# Substitutions in a nanobody against the acetylase RimI

Target, ribosomal protein S18 acetylase RimI from Hyphomicrobiales: MNADIRPARASDIGALVALENAVFETDRMSRNAFRRMIVSKSASILIAERDGALAGHCVLLLRAGSNKARLYSLAVAPNSGGGLGRALLTAAENAATAKRRKAMRLEVREDNLRAIDLYERNGYRPIGRKPAYYADGADALRYEKPLGVGAPGDSGPPGNGAGTSSP

Starting nanobody (VHH): EVQLVESGGGLVQPGGSLRLSCAASGYTFDLDIMGWYRQAPGKGREFVAAILDSGSAGYADSVKGRFTISRDNSKNTVYLQMNSLRAEDTAVYYCAARRIFDPDKLYWGQGTQVTVSS

Computed backbone of the complex, before any changes:
């Protein structure tokens, strides 16, 4: 394991802001936004550390009264190696599932082909478009993935789903 | 609940300037993005400019270099400085805002009329 994923603390805010500024040209999260989210029961910030340095983060919104979670931000340091985005995404999904959320939603720029590829390869499906979502007026594509909430393995027999008919 | 109140609209000659203001009140704790849209008669509402609480700003291509958005977070107020105004800038200008923790809801002001006419 080359990176450890953990909840962010107030002492991480400087590094979070630095990564945000290094990764995004627009729609950057501010220091104040990170400070508000760290103390909020409706948000979770996960960070990935490698060699004692912040290598990535994600921000998960967990609005009370909703059965859905939202991946608000996902950032990975340049030249951090493969797989870190997927690791953070999986950690966010696990955190949402632990909070009994039934689905994860996100918005992504339509020209962010790398992020779209990451999400689609990890089971996210398009569910719509939000016009003029970003600060520069760009639309967002909306994606959703069902999460494994409920009672896996509690229901019915394992099933003879291999059933009688193979082709 | 967030309430947005625009001001600063009016009648101006081509090449002139106006400064719009939009003050947010109510539950403003997690306002993130504030901005401006406009709607000309018989047309749909279109994006003009937006700014995050970080100060990061973006503009529609039609207004770049002529309009400047700014924000005073201590007053929860956003401003739109509109220079070199043209007849095609004539519209009702609407302030809009979005909260971090409820990103599906966009709050709207009542609109302020800007008319560019010789």

The target site includes a largely nonpolar patch (A33, M37, L61, Y72), basic side chains (R36, R63, R70, K130, R142), and loops spanning D27 to S30 and A132 to G137. The binder meets it with all three CDRs and framework residues Y37 and F47. Numbering is sequential along each chain and follows no antibody scheme.

All structures are modelled, and every effect on binding comes from a computed interface score rather than a measurement. Each variant is made from and compared with the reference, the best design so far.

## 1. D104->Y

Predicted binding is greatly reduced by D104->Y. In the starting design, this CDR3 aspartate forms salt bridges with target R70, K130 and R142, despite lying near target E107. The variant cannot be placed reliably, but a bulky, neutral ring is presumably a poor partner for that basic cluster.

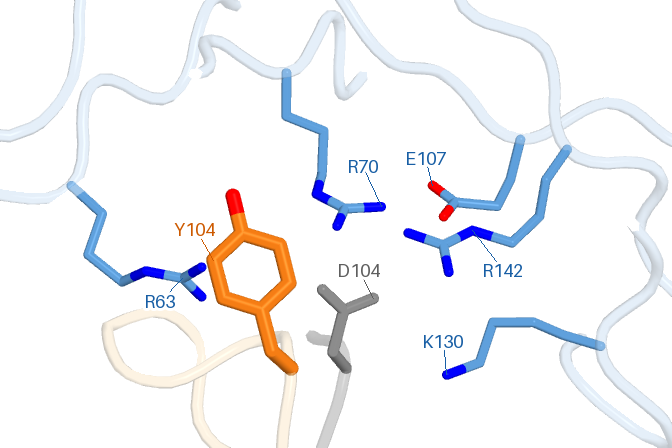
D104->Y is overlaid on the reference pose, with the old side chain gray, the new one orange, and target R63, R70, E107, K130 and R142 blue. Only one of the repeated predictions is pictured each time, with dashes for its possible hydrogen bonds; a bond that most other predictions lack is treated as absent in the text.

## 2. A50->V/D102->E

A50->V/D102->E is far inferior by the score. Binder A50 in CDR2 rests against target A135, and D102 in CDR3 pairs with target R63. Both substitutions preserve chemistry while adding size, so space may be tight, but the variant has no dependable pose to show where.

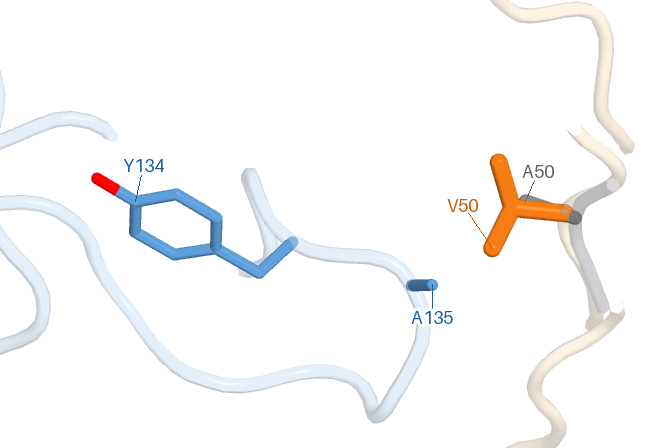
A50->V is shown beside target Y134 and A135.

## 3. Y59->R/F101->R

With Y59->R/F101->R, predicted binding is sharply reduced. Binder Y59 in CDR2 only grazes target A135 and D136, whereas F101 in CDR3 nestles among target M37, S40, S42, A43 and L61. No trustworthy pose emerges. Charge in that uncharged pocket is a plausible cause, although R59 may contribute.

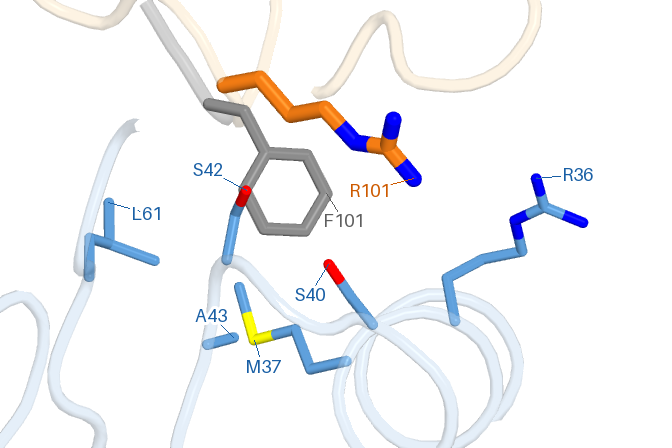
F101->R is overlaid on the reference pose near target M37, S40, A43 and L61.

## 4. F101->I/D102->E

The score rates F101->I/D102->E far inferior. A branched side chain replaces the ring against target M37 and L61, and the acid facing target R63 lengthens. The new contacts are uncertain. D102->E also appears in variant 2, which makes it suspect without isolating its effect.

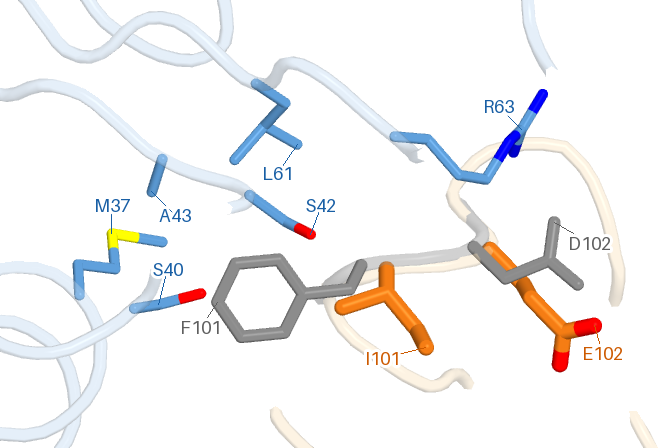
F101->I/D102->E is overlaid on the reference pose by target M37, L61 and R63.

## 5. F29->Y/D104->E

Predicted binding is reduced for F29->Y/D104->E. Either ring at CDR1 position 29 lies against target R36. Binder E104 keeps the salt bridges to target R70 and R142 and trades the one to K130 for R105. Retaining the charge may explain why the loss is milder than with tyrosine, but the contacts do not explain the loss itself.

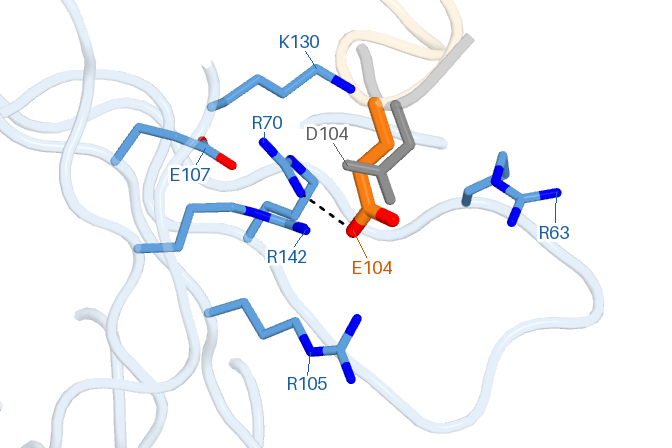
D104->E is shown among target R70, R105, K130 and R142.

## 6. S54->D/P103->H

S54->D/P103->H leaves predicted binding much reduced. In the reference, CDR2 S54 touches target S30, and CDR3 P103 sits against target L61 and R70. The variant's placement is unresolved. Losing proline may loosen CDR3, though the added acid could also be responsible.

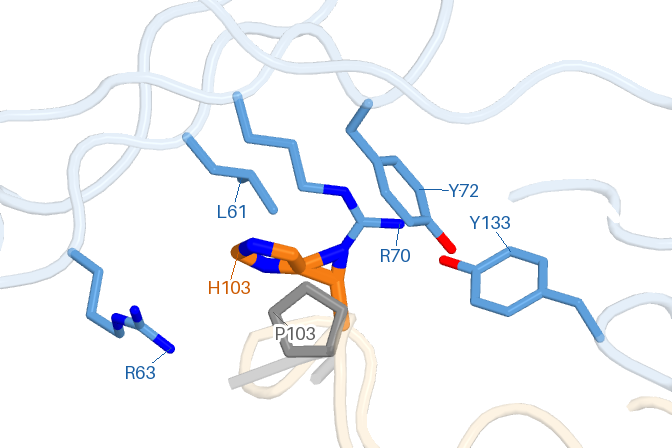
P103->H is shown with target L61, R70 and Y72.

## 7. I33->R/F101->L

I33->R/F101->L is superior by the score and becomes the reference. In CDR1, I33 simply leans on target A135, whereas the longer arginine donates hydrogen bonds to the backbone of target A132 and Y133. Binder L101 retains only target M37 from the phenylalanine's contacts.

Elsewhere, binder P103 gains contact with target Y72, binder D32 loses its hydrogen bond to that tyrosine, and binder Y37 stops packing against target A132. The new backbone bonds may outweigh these losses, but neither substitution can be credited alone.

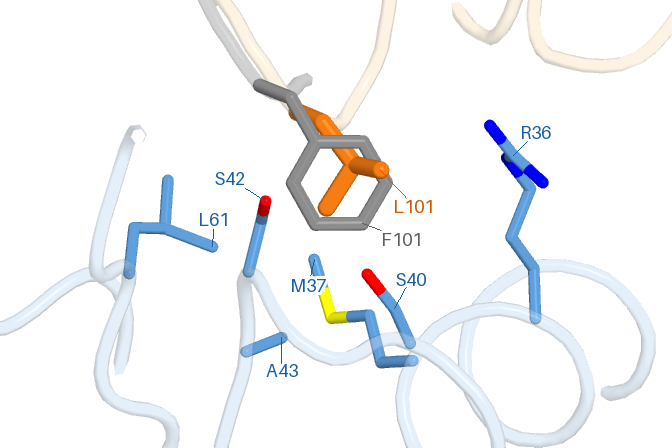
F101->L is shown near target M37, S40, A43 and L61.

## 8. L52->Y/P103->D

Against the new reference, L52->Y/P103->D is far inferior by the score. In CDR2, Y52 keeps leucine's contacts with target D27 and A135 and adds a hydrogen bond to D27, while binder S54 and S56 gain bonds to the target backbone. However, binder D103 only brushes target R70, where proline fits against L61, R70 and Y72. The added hydrogen bonds apparently cannot offset that lost packing.

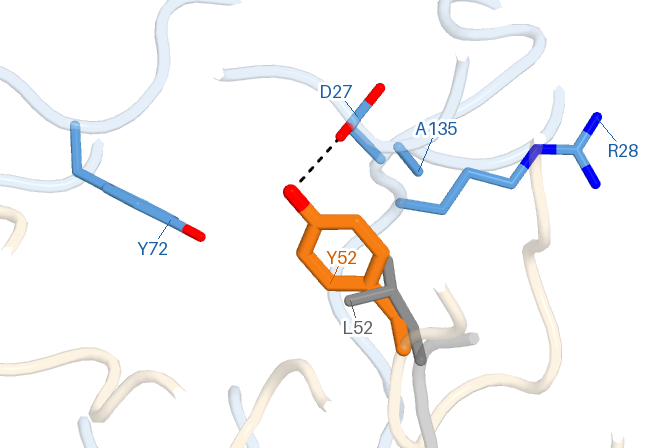
L52->Y is shown beside target D27, R28 and A135.

## 9. R33->E

R33->E greatly reduces predicted binding. Glutamate cannot donate the hydrogen bonds that arginine makes to the backbone of target A132 and Y133, and the variant lacks a reliable pose. The loop's carbonyl oxygens probably disfavor a nearby negative charge.

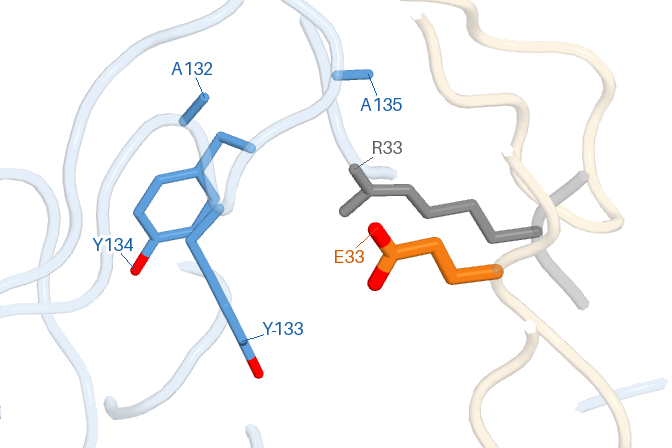
R33->E is shown along target A132 to A135.

## 10. L52->N

By the score, L52->N is inferior. Asparagine gives up leucine's packing against target D27 and A135 for a hydrogen bond to the backbone of target R28, and binder R33 gains one to the backbone of target Y134. Nonpolar contact seems worth more here, perhaps because a polar group must shed water to form its bond.

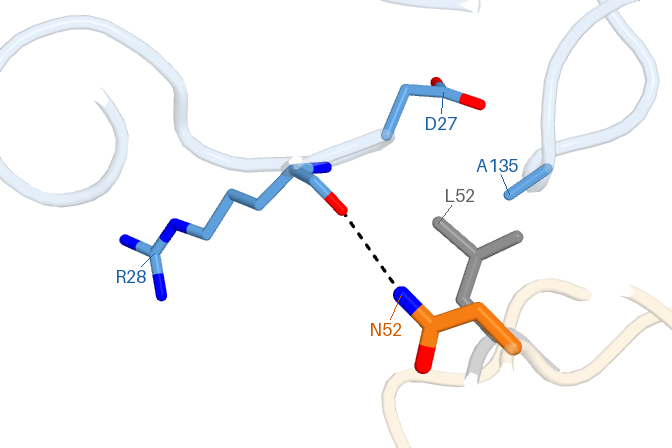
L52->N is shown with target D27, R28 and A135.

## 11. I100->F

Predicted binding is improved by I100->F, which joins R33 and L101 in the reference. In CDR3, isoleucine contacts target M37 and Y72, while phenylalanine leaves Y72 and lies along helical target residues A33, R36 and M37. Binder R33 also gains packing against target Y134. The broad ring likely covers the helix surface more fully.

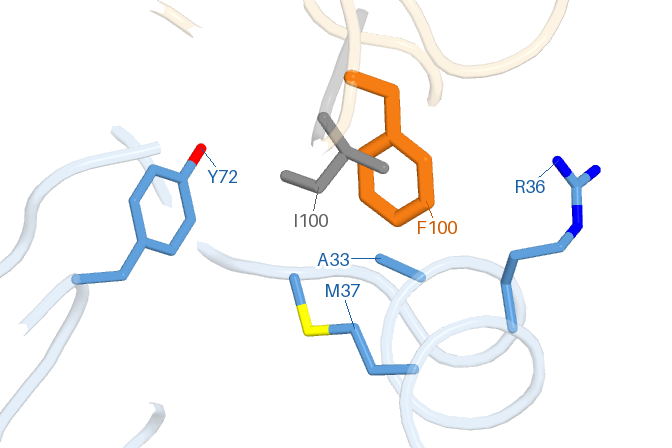
I100->F is shown beside target A33, R36, M37 and Y72.

## 12. L31->Y/R33->Y

L31->Y/R33->Y is far inferior to the updated reference by the score. In CDR1, L31 rests on target N32 and R36, but Y31 finds no lasting partner. Binder Y33 only skims target A132 and Y133, losing arginine's bond to the Y133 backbone and its packing against Y134 and A135. Binder F47 and F100 also lose contacts, while F29 and D32 gain some. Neither tyrosine appears to fit as its predecessor does.

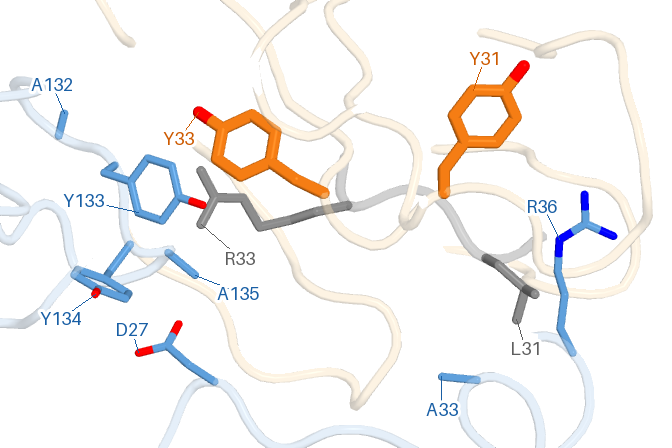
L31->Y/R33->Y is shown with target R36 and A132 to A135.

## 13. R98->S

With R98->S, predicted binding is strongly reduced. This CDR3 arginine lies against target Y133 and hydrogen-bonds to its backbone. Serine is probably too short to do either, though the variant gives no dependable pose to inspect.

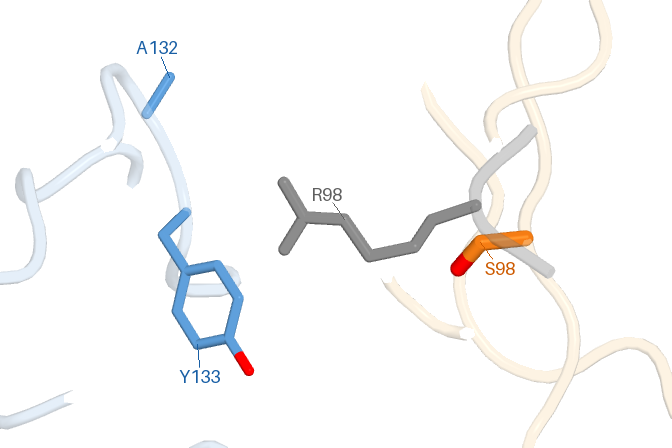
R98->S is shown near target A132 and Y133.

## 14. R33->E/F100->L

The score places R33->E/F100->L far below the reference. The substitutions remove a donor to the target Y133 backbone and the ring covering target A33, R36 and M37, and the resulting arrangement is uncertain. R33->E alone causes a large loss in variant 9, so leucine's effect cannot be judged.

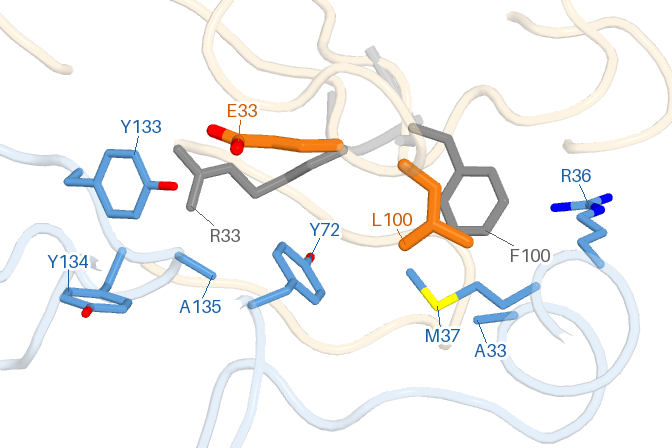
R33->E/F100->L is shown with target A33, R36, M37 and Y133.

## 15. R33->L/L101->F

R33->L/L101->F sharply reduces predicted binding. Binder L33 touches only target A135, while F101 extends beyond target M37 to S40, S42 and L61. Binder D32 and Y37 recover their starting contacts, but D30 loses a salt bridge to target R36, and binder L31 and F100 lose packing on the same helix. This near reversal of variant 7 suggests that fuller packing at 101 cannot replace arginine at 33.

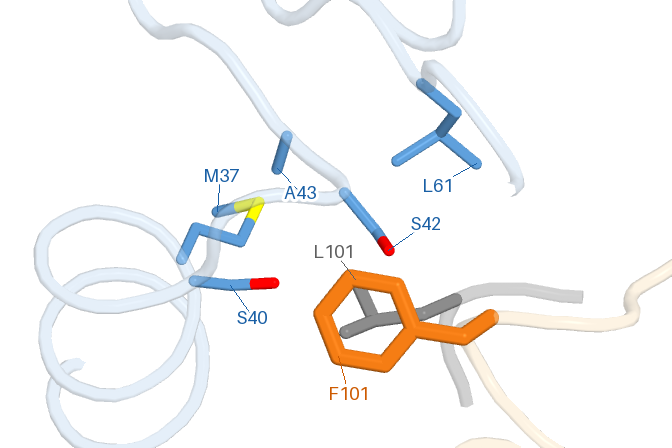
L101->F is shown among target M37, S40, S42 and L61.

## 16. L31->W/L52->Y

L31->W/L52->Y is much inferior by the score. Like tyrosine, binder W31 fails to keep leucine's hold on target N32 and R36. Binder Y52 again hydrogen-bonds to target D27, but the pose shifts, and binder R98 leaves target Y133 to bond with Y72. Binder D32 and Y37 also gain hydrogen bonds. Added bulk at either position may displace more useful contacts.

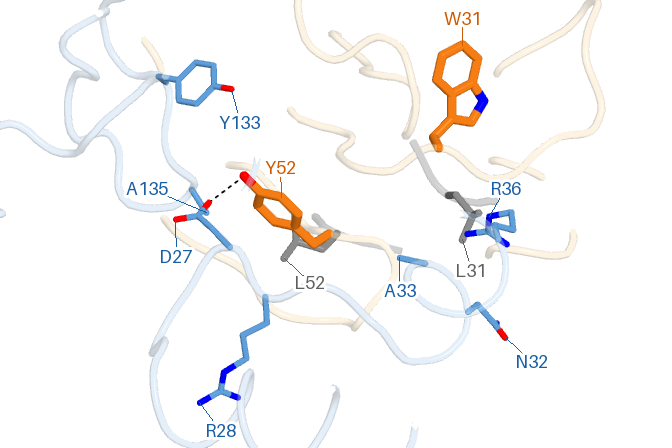
L31->W/L52->Y is shown with target D27, N32, R36 and A135.

## 17. R98->N

Predicted binding is greatly reduced by R98->N. Asparagine can donate hydrogen bonds, yet the variant has no reliable placement. As with serine, it likely lacks the length to lie along target Y133 and reach its backbone, and the lost charge may matter too.

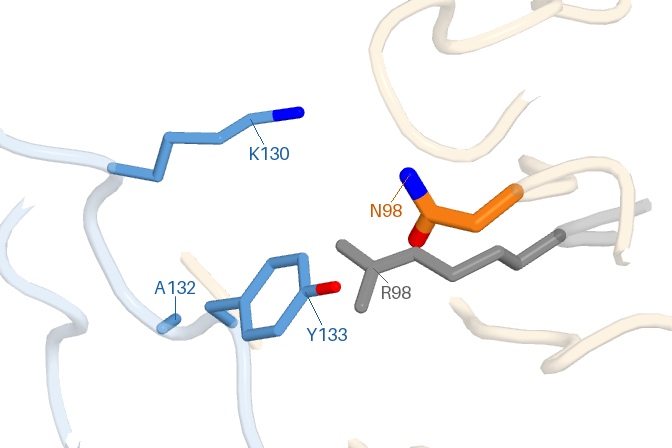
R98->N is shown beside target K130, A132 and Y133.

## The resulting design

The best design is variant 11, which carries I33->R/I100->F/F101->L. It is far superior to the start by the score, and its interface is modelled with confidence.

Final sequence: EVQLVESGGGLVQPGGSLRLSCAASGYTFDLDRMGWYRQAPGKGREFVAAILDSGSAGYADSVKGRFTISRDNSKNTVYLQMNSLRAEDTAVYYCAARRFLDPDKLYWGQGTQVTVSS

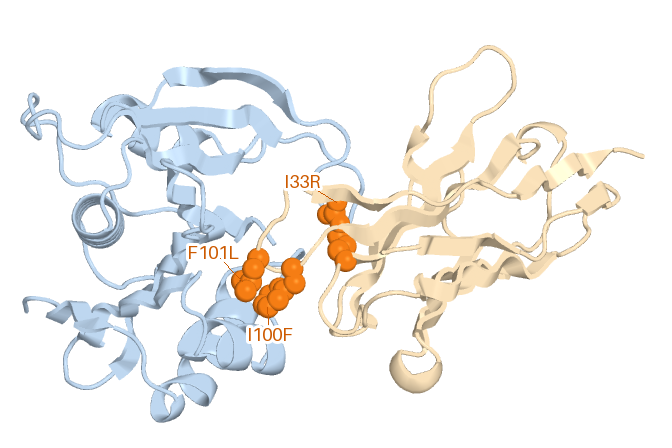
The whole final complex shows the target in pale blue, the binder in pale orange, and the side chains that differ from the start as orange spheres.

## What this target wants

The predictions favor long hydrogen-bond donors at binder positions 33 and 98, where arginines engage the target backbone around Y133. They also favor an acid at binder 104, facing target R70, K130 and R142. Nonpolar contact suits the other main positions: phenylalanine at 100 along the target helix, and leucine at 52 against target D27 and A135. Binder L31, A50, L101, D102 and P103 appear worth keeping, though the evidence comes only from paired substitutions.

The predictions disfavor an acid at binder 33, short side chains at 98, asparagine at 52 and tyrosine at 104. Paired variants also argue against large aromatics at 31 or 52, arginine at 101 and replacing proline at 103. Extra hydrogen bonds are not expected to help when they cost the packing at 52, 98 or 103.